# Designing a minibinder against an SRPBCC family protein from Hoeflea

A tryptophan on a β-strand was the landmark of this site on an SRPBCC family protein from Hoeflea. Around it lay neighboring strands, loops and a helix bearing both hydrophobic and charged side chains. The binder was a miniprotein of 64 residues, built around two helices.

Target sequence: MGSRNDAPRPSLKVFVNAAPVAVFSVLSDMENRASFLSSVRRVIKVQPLPVEAGTSVREKRAIGTVFSRSFRIVEYRPPDYIAFSQRWLGLPIRLEITLRDERGGTLVTAHVASYPMAALRPIVRLIAAHWLRQWENDLSDIKRHVEPRANPAWREKLQDRQSSGPSGGSRRPSK

Starting binder: MRFYSEEELRRIYESMMRRLEYMEERDGGIDPEEFRDKEASLRYVWRDIVEENRRRIEEYRRRA

Here is the predicted structure of the unmutated complex.
């Protein structure tokens, strides 16, 4: 009775219009994070390769100011689950990300976990919310990167416009 | 739901900063580059926390 706590843990959901394999491929592409995440200036080190549970990443982030961050993959289950761990000023922070296939796209669910001392201190909720919001921005970048590359219908429509000539446009179905 | 005053947030920030400064002061502690990285991270995170706290208070007031 007493210590059960269904109090909300910080979490978020983002729908990505691409298959889980495509989303996971970008999400786990540790060496190229700077090419698709606006928050990452460069990746300093990824070891061991290939990416697996135990792989550590060190990167420089650029969000107002520049600082280094290190984290480790603690669970790696392609294409539907990955978890990261870092320490921030001694506070252990775990990010858990689940990918579920929904109607040909992916529902990405992310939440922050920090159990030992964090569950008992109210300030930890604000700290966790910060990290989850930063992750929301990163997921938005991932979505923006993945969707155009994984959507053949979007590519086909774009190619049709480019190949049409100036005045001979094709008719569109009306709605 | 509990809101923090900005004074409470400032006291917590100062406590975390003092702990970080103590770690750098000792010669067995962290080197100057690592200190600057941790300090930058703390300042960035705390600015966001203060902004989020203000947003939650404003939202609560609109509902009341």
């Amino acid at each position: 009775m007493g210590s059960r706590n269904d109090a909300p843990r910080p979490s978020l959901k983002v729908f990505v219009n691409a298959a889980p394999v495509a989303v996971f491929s970008v999400l786990s592409d540790m060496e190229n994070r700077a090419s698709f995440l606006s928050s990452v200036r460069r990746v300093i080190k990824v070891q061991p390769l290939p990416v697996e549970a135990g792989t550590s990443v060190r990167e420089k982030r650029a969000i107002g100011t520049v600082f280094s961050r290190s984290f480790r993959i603690v669970e790696y289950r392609p294409p539907d689950y990955i978890a990261f761990s870092q320490r921030w000023l001694g506070l252990p922070i775990r990010l858990e990300i689940t990918l579920r296939d929904e109607r040909g796209g992916t529902l990405v669910t992310a939440h922050v976990a920090s159990y030992p001392m964090a569950a008992l201190r109210p300030i930890v909720r604000l700290i966790a919310a910060h990290w989850l919001r930063q992750w929301e921005n990163d997921l938005s970048d991932i979505k923006r990167h993945v969707e155009p590359r994984a959507n053949p219908a979007w590519r086909e429509k774009l190619q049709d416009r480019q190949s049409s000539g100036p005045s001979g446009g094709s008719r569109r179905p009306s709605k | 739901m509990r809101f923090y005053s900005e004074e409470e947030l400032r006291r917590i920030y100062e406590s975390m900063m003092r702990r970080l400064e103590y770690m750098e002061e000792r010669d067995g502690g962290i080197d100057p580059e690592e200190f600057r990285d941790k300090e930058a991270s703390l300042r960035y995170v705390w600015r966001d926390i203060v902004e989020e706290n203000r947003r939650r208070i404003e939202e609560y007031r609109r509902r009341a």

All structures and outcomes came from computing and comparing modelled interfaces, and none was measured.

In the starting model, the binder's second helix made most of the contacts, running from target F67 and S68 past W88 to H130 and R133. The first helix and the loop before it reached target W88, I123 and L126. Each variant was built on the current lead, initially this starting design, and substitutions always refer to the binder.

Variant 1. The M16F/D37S/A40Y/R56Y variant's predicted affinity for the target fell sharply. Binder M16 had rested against target W88, and D37 had hydrogen-bonded to target S68, while A40 and R56 only grazed the surface. The variant could not be placed reliably on the target, so its new contacts were unknown and no single substitution could be blamed.

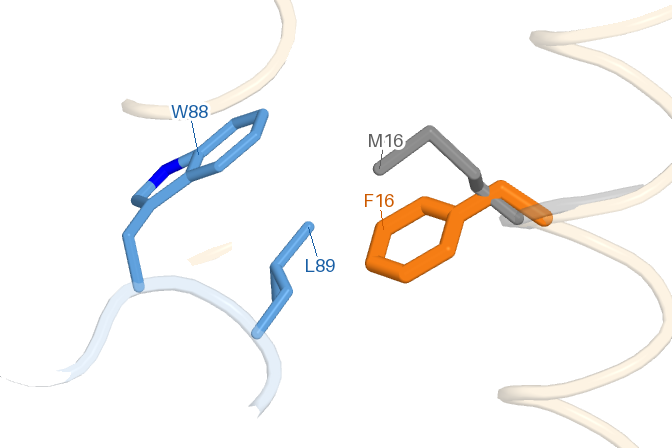
M16F near target W88 and L89, with the variant laid onto the earlier design's pose; in the close-ups, old side chains are gray, new ones orange and target residues blue. Each close-up shows one of several predicted models, with close polar atoms joined by dashes; the text follows the consensus of the predictions, so the two can differ.

Variant 2. With Y4R/I12R/V45P/W46Y, binding was likely to be far poorer. Binder Y4, I12 and W46 had all leaned on target I123, and V45 had sat against target W88, H130 and W131. No credible complex emerged. Arginine probably suited that hydrophobic patch badly, and proline may have disrupted the second helix.

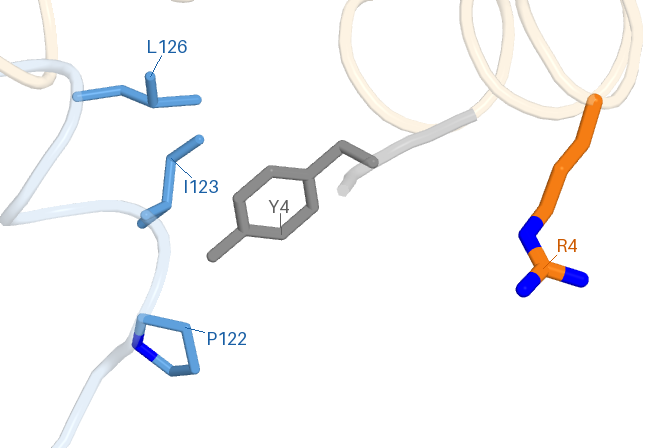
Y4R near target P122, I123 and L126, with the variant superimposed on the earlier pose.

Variant 3. The binder with L9F/D37E/A40R/E52L underperformed the current lead in the predictions. Binder F9 gained contact with target I123 and L126, E37 added a salt bridge to target K60, and R40 hydrogen-bonded to the backbone of target V66. Meanwhile, L52 traded a salt bridge with target R133 for packing on L126, and binder Y44 left target F67. The contacts did not make clear why the exchange was unfavorable.

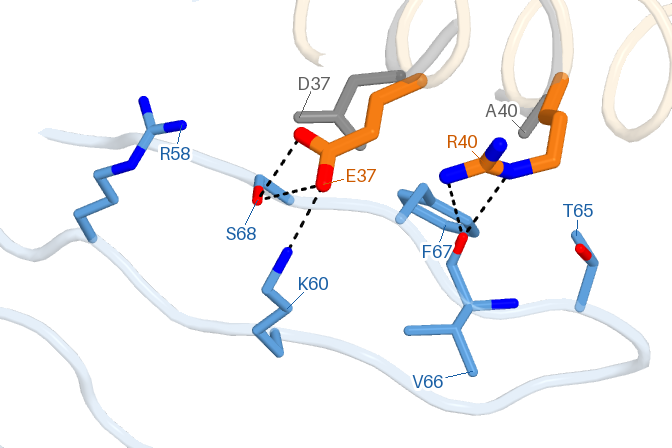
D37E and A40R beside target K60, T65, V66, F67 and S68.

Variant 4. The L20M/D48N variant's computed affinity decreased. Binder M20 reached target L89, which leucine had only brushed. Binder N48 still lay against target H130, but lost the aspartate's hydrogen bond to it and the salt bridge to target R133. Asparagine is close to aspartate in shape but neutral, so the missing charge was a plausible cause, although L20M came with it.

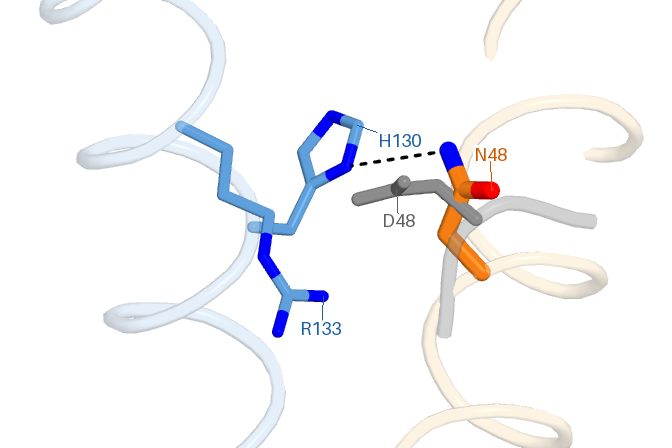
D48N beside target H130 and R133.

Variant 5. Making L9M/D48F was expected to weaken binding greatly. Binder L9 had been peripheral, whereas D48 had made polar links to target H130 and R133. The model found no dependable placement. A phenyl ring can supply neither a salt bridge nor the aspartate's hydrogen bond, which made D48F the likelier culprit.

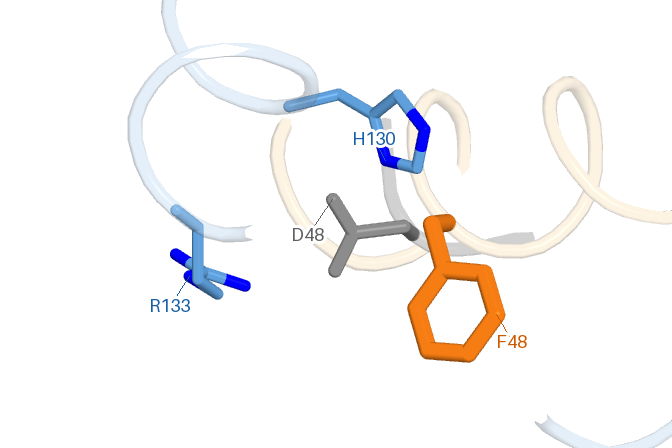
D48F with target H130 and R133.

Variant 6. The binder with E25R/L42A was predicted to trail the current lead. Position 25 made no lasting target contact with either side chain. Shortening binder L42 to alanine kept its contact with target L89 but gave up W88. Binder M16 also lost target W88, and K38 lost target L89. With these neighbors, alanine may have left the hydrophobic patch too thinly covered.

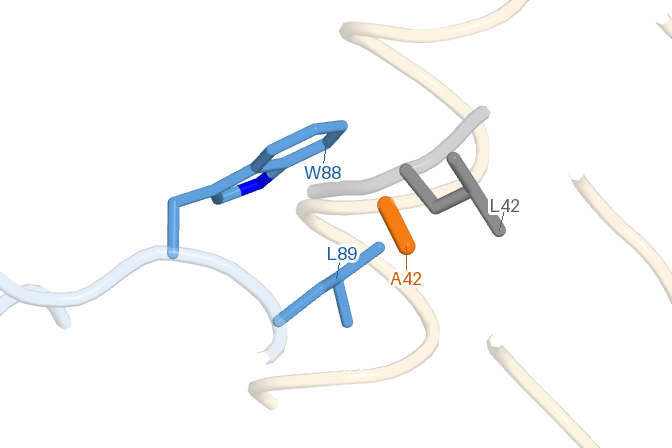
L42A beside target W88 and L89.

Variant 7. The L42A/Y44E variant's modelled affinity dropped. Binder A42 again lost target W88, and E44 only skimmed target I63, F67 and H130, where the tyrosine had packed. Binder M16 and R19 found new contacts, but W46 and I49 slipped off target I123 and I127, respectively. In this combination, the glutamate apparently found no partner to make up for the lost ring.

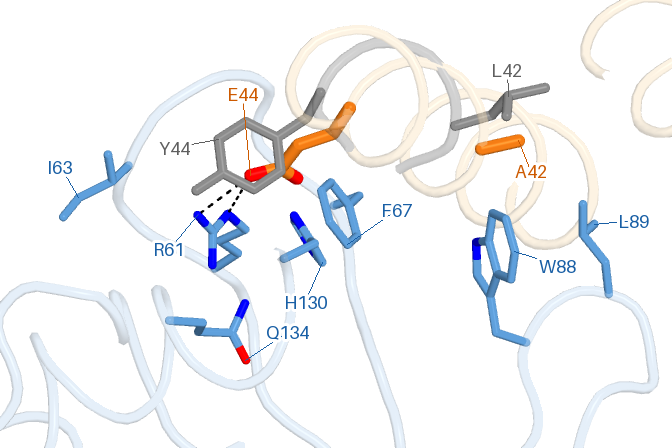
Y44E and L42A with target I63, F67, W88, L89 and H130.

Variant 8. With Y44M/D48Y, binding was likely to be poorer. Binder M44 retained target F67 and H130 but not I63. Binder Y48 lay across target A129, H130 and R133, without the aspartate's hydrogen bond or salt bridge. Extra packing there seemed a poor replacement for charge pairing, even with a new salt bridge between binder E33 and target K60.

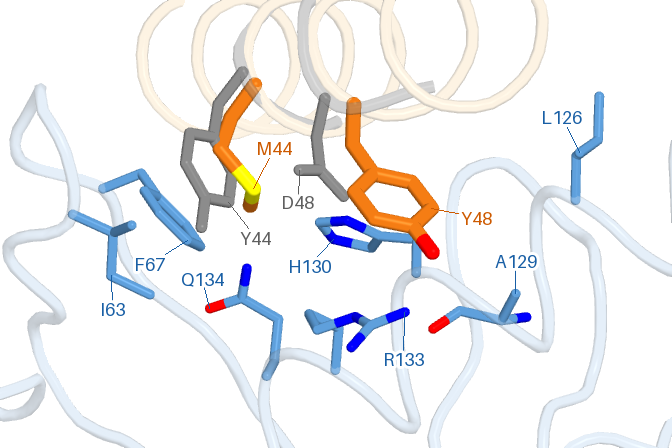
Y44M and D48Y among target I63, F67, A129, H130 and R133.

Variant 9. The binder with Y4N/D37P/R55E/R56M fell far behind the current lead in predicted binding, and its position on the target was uncertain. Binder Y4 had hydrogen-bonded to the backbone of target P122 and I123, and D37 to target S68. R55E removed a positive charge near target R133, but any benefit may have been swamped by the loss of the tyrosine or by proline in the helix.

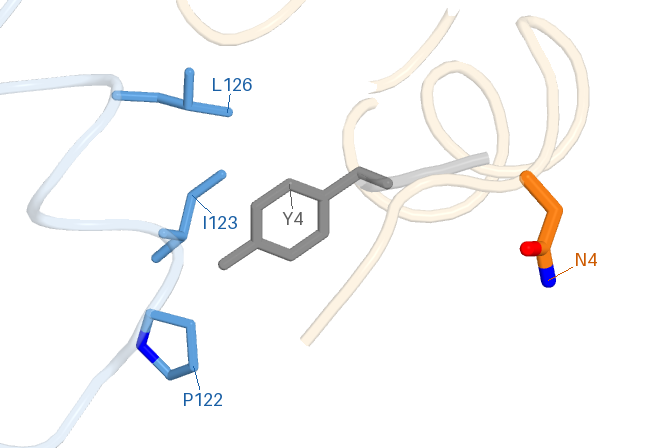
Y4N near target P122, I123 and L126, with the variant overlaid on the earlier pose.

Variant 10. The L9Q/D48R/E52A/R56Q variant's predicted affinity decreased steeply. Binder D48 and E52 had both formed salt bridges with target R133. This variant removed both acids and put a positive charge at position 48. Repulsion was a reasonable guess, though no trustworthy complex was available to show it.

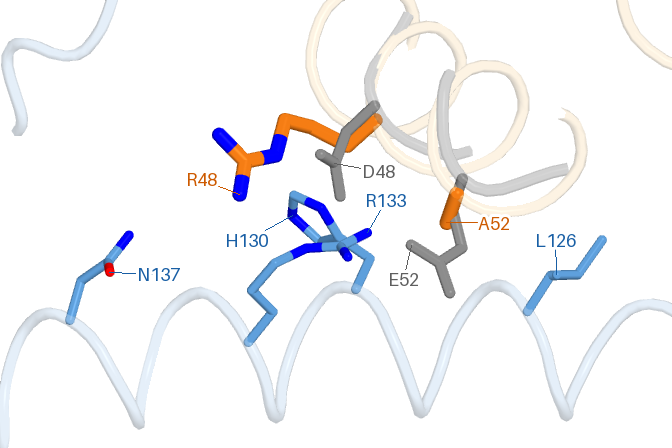
D48R and E52A near target H130 and R133, with the variant laid onto the earlier pose.

Variant 11. Introducing V45M/I49V/E52Y/R56L was expected to weaken binding. Binder M45 exchanged target W131 for I127, V49 kept the isoleucine's partners, and L56 remained marginal. Binder Y52 gave up the salt bridge to target R133 for packing and a hydrogen bond to the backbone of target A129. Binder K38 and L42 both left target L89, so the longer methionine may have altered how the helix sat.

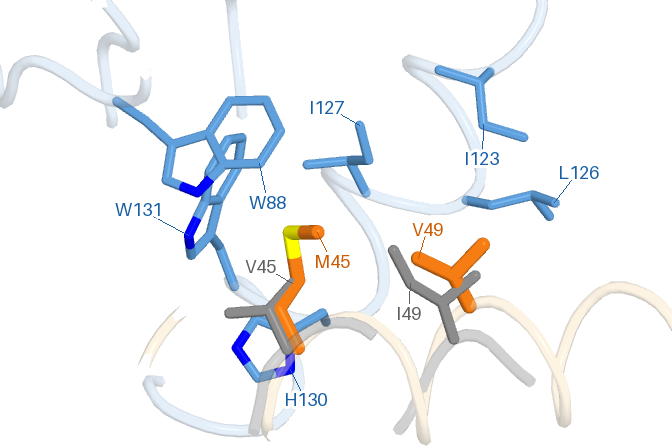
V45M and I49V with target W88, L126, I127, H130 and W131.

Variant 12. The binder with L9A/I12L/L20R/I49H was predicted to underperform the current lead by a wide margin, and it yielded no convincing complex. Binder I12 had touched target I123, I49 had packed against target L126 and I127, and L20 had lain near target L89. Bringing polar histidine and arginine to these nonpolar surfaces was probably costly.

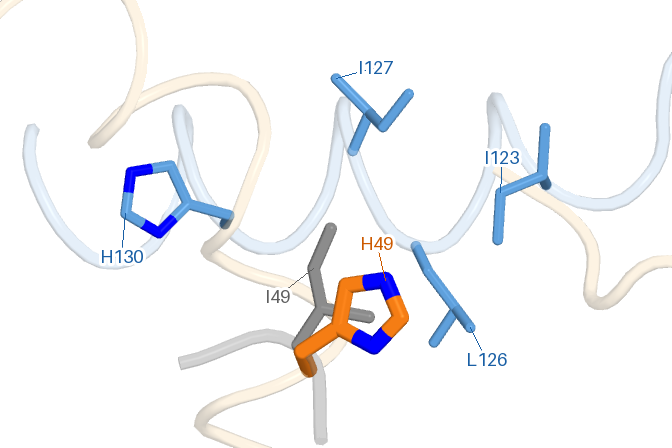
I49H near target I123, L126, I127 and H130, with the variant superimposed on the earlier pose.

Variant 13. The W46V/D48G variant's computed affinity declined. Binder V46 no longer reached target I123, and G48 scarcely met target H130 and had no link to R133. Glycine also tends to destabilize helices. New packing by binder M23 and E52 apparently did not offset these losses.

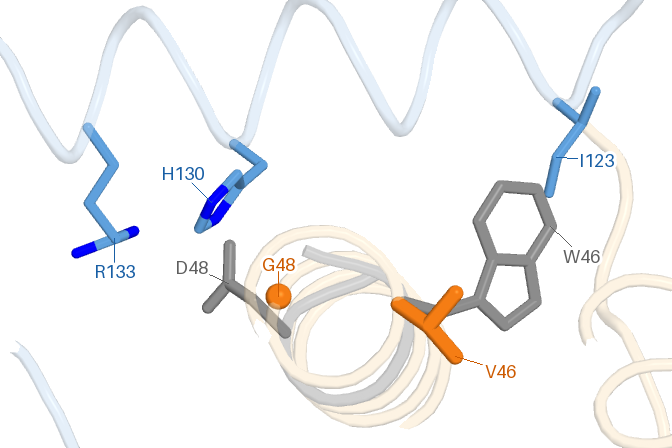
D48G and W46V with target I123, H130 and R133.

Variant 14. With Y44E/E52Q, binding was likely to be better, and this variant became the current lead. Binder E44 left target I63 and H130, packed along G64, T65 and F67, and hydrogen-bonded to both the backbone and the side chain of target T65. Binder Q52 rested against target R133 without a salt bridge, while D48 kept its own. The hydrogen bonds to T65 were absent when Y44E accompanied L42A in variant 7, suggesting that the glutamate's value depended on its surroundings. Neither substitution was tried alone.

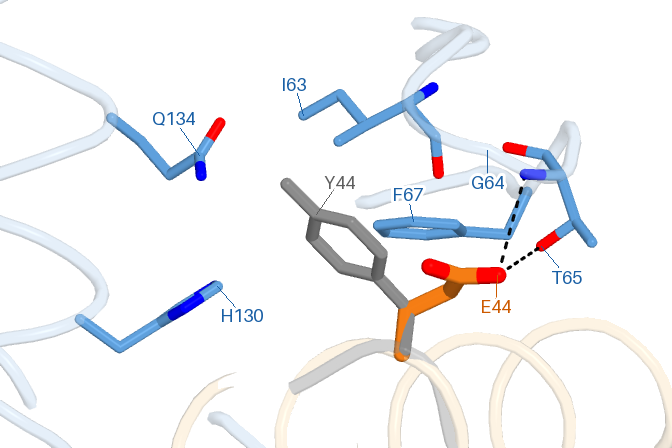
Y44E beside target I63, G64, T65, F67 and H130.

Variant 15. The binder with E44K/V45L was computed to bind far more weakly than the current lead, which stayed in place. No reliable arrangement was found. Lysine could not accept the hydrogen bonds that binder E44 had likely received from target T65, and leucine may have fitted less well than binder V45 among target W88, H130 and W131.

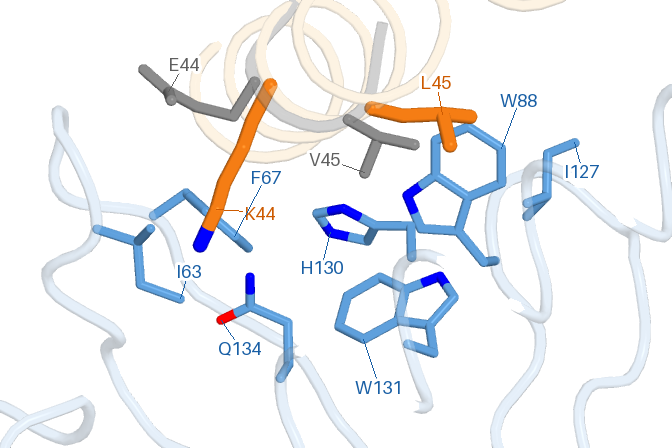
V45L and E44K near target F67, W88, H130 and W131, with the variant overlaid on the earlier pose.

Variant 16. The S15I/M16F/L42A/R55K variant's predicted affinity increased, making it the current lead. Binder I15 reached target I123, which serine had not. Where binder M16 had met only target W88, F16 spanned W88, L89, I123 and I127. Binder R19 and M23 settled against target L89, with R19 hydrogen-bonding to its backbone. Binder A42 made only glancing contact, K55 made none that persisted, and Y4 released target I123.

M16F and L42A had each appeared separately in variants with weaker predicted binding. Together, the larger ring may have covered the surface that the smaller alanine vacated, though no variant isolated this pair.

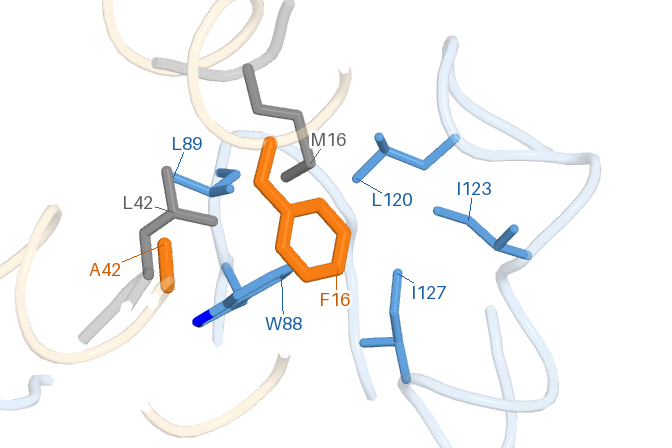
M16F and L42A with target W88, L89, I123 and I127.

Variant 17. Making F16K/R19A/E33Y/E44I was expected to weaken binding severely, and the current lead was retained. The variant had no dependable position on the target. It put a charge where binder F16 had covered hydrophobic residues, and it removed the side chains linking binder R19 to target L89, E33 to target K60 and E44 to target T65. Any of these changes could have contributed.

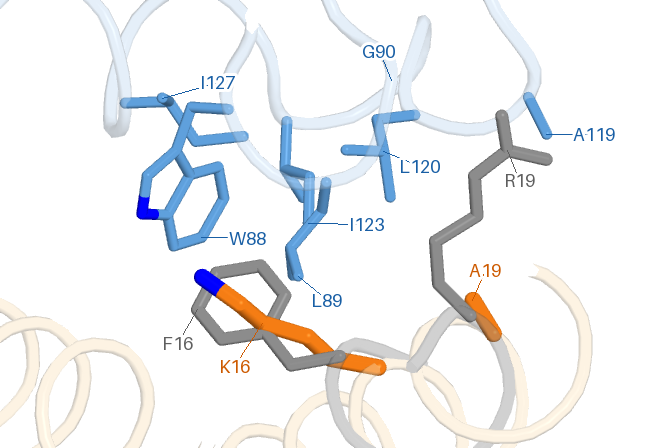
F16K and R19A near target W88, L89, I123 and I127, with the variant laid onto the earlier pose.

The best design overall was variant 16, which carried Y44E/E52Q together with S15I/M16F/L42A/R55K. Its interface was modelled with confidence, and its predicted binding was far better than that of the starting design.

Final binder: MRFYSEEELRRIYEIFMRRLEYMEERDGGIDPEEFRDKEASAREVWRDIVEQNRKRIEEYRRRA

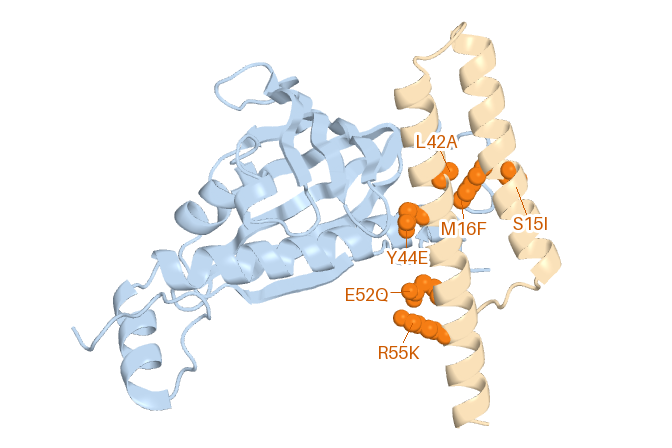
The whole final complex, with the target pale blue, the binder pale orange and the side chains that differ from the start as orange spheres.

The predictions favored hydrophobic cover over target W88, L89, I123, L126 and I127. In the best design, this came from an aromatic ring at binder position 16, alongside a small A42, and from nonpolar side chains at I12, I15, L20, M23, V45 and I49. Binder Y4 added packing on target L126.

Around that patch, the predictions favored matched polar partners. Binder D48 paired with target H130 and R133, and every variant that replaced it fared worse, although always with other substitutions present. Binder E44 hydrogen-bonded to target T65, D37 to S68, S41 to W88 and R19 to the L89 backbone, while binder E33 paired with target K60. A neutral glutamine sufficed at position 52.

The predictions disfavored variants with charges at positions 12, 16 or 20, proline in the second helix, a larger side chain at 45, or no acid at 48. They also suggested judging positions 16, 42 and 44 in combination, since the same substitutions there appeared in both stronger and weaker predicted binders.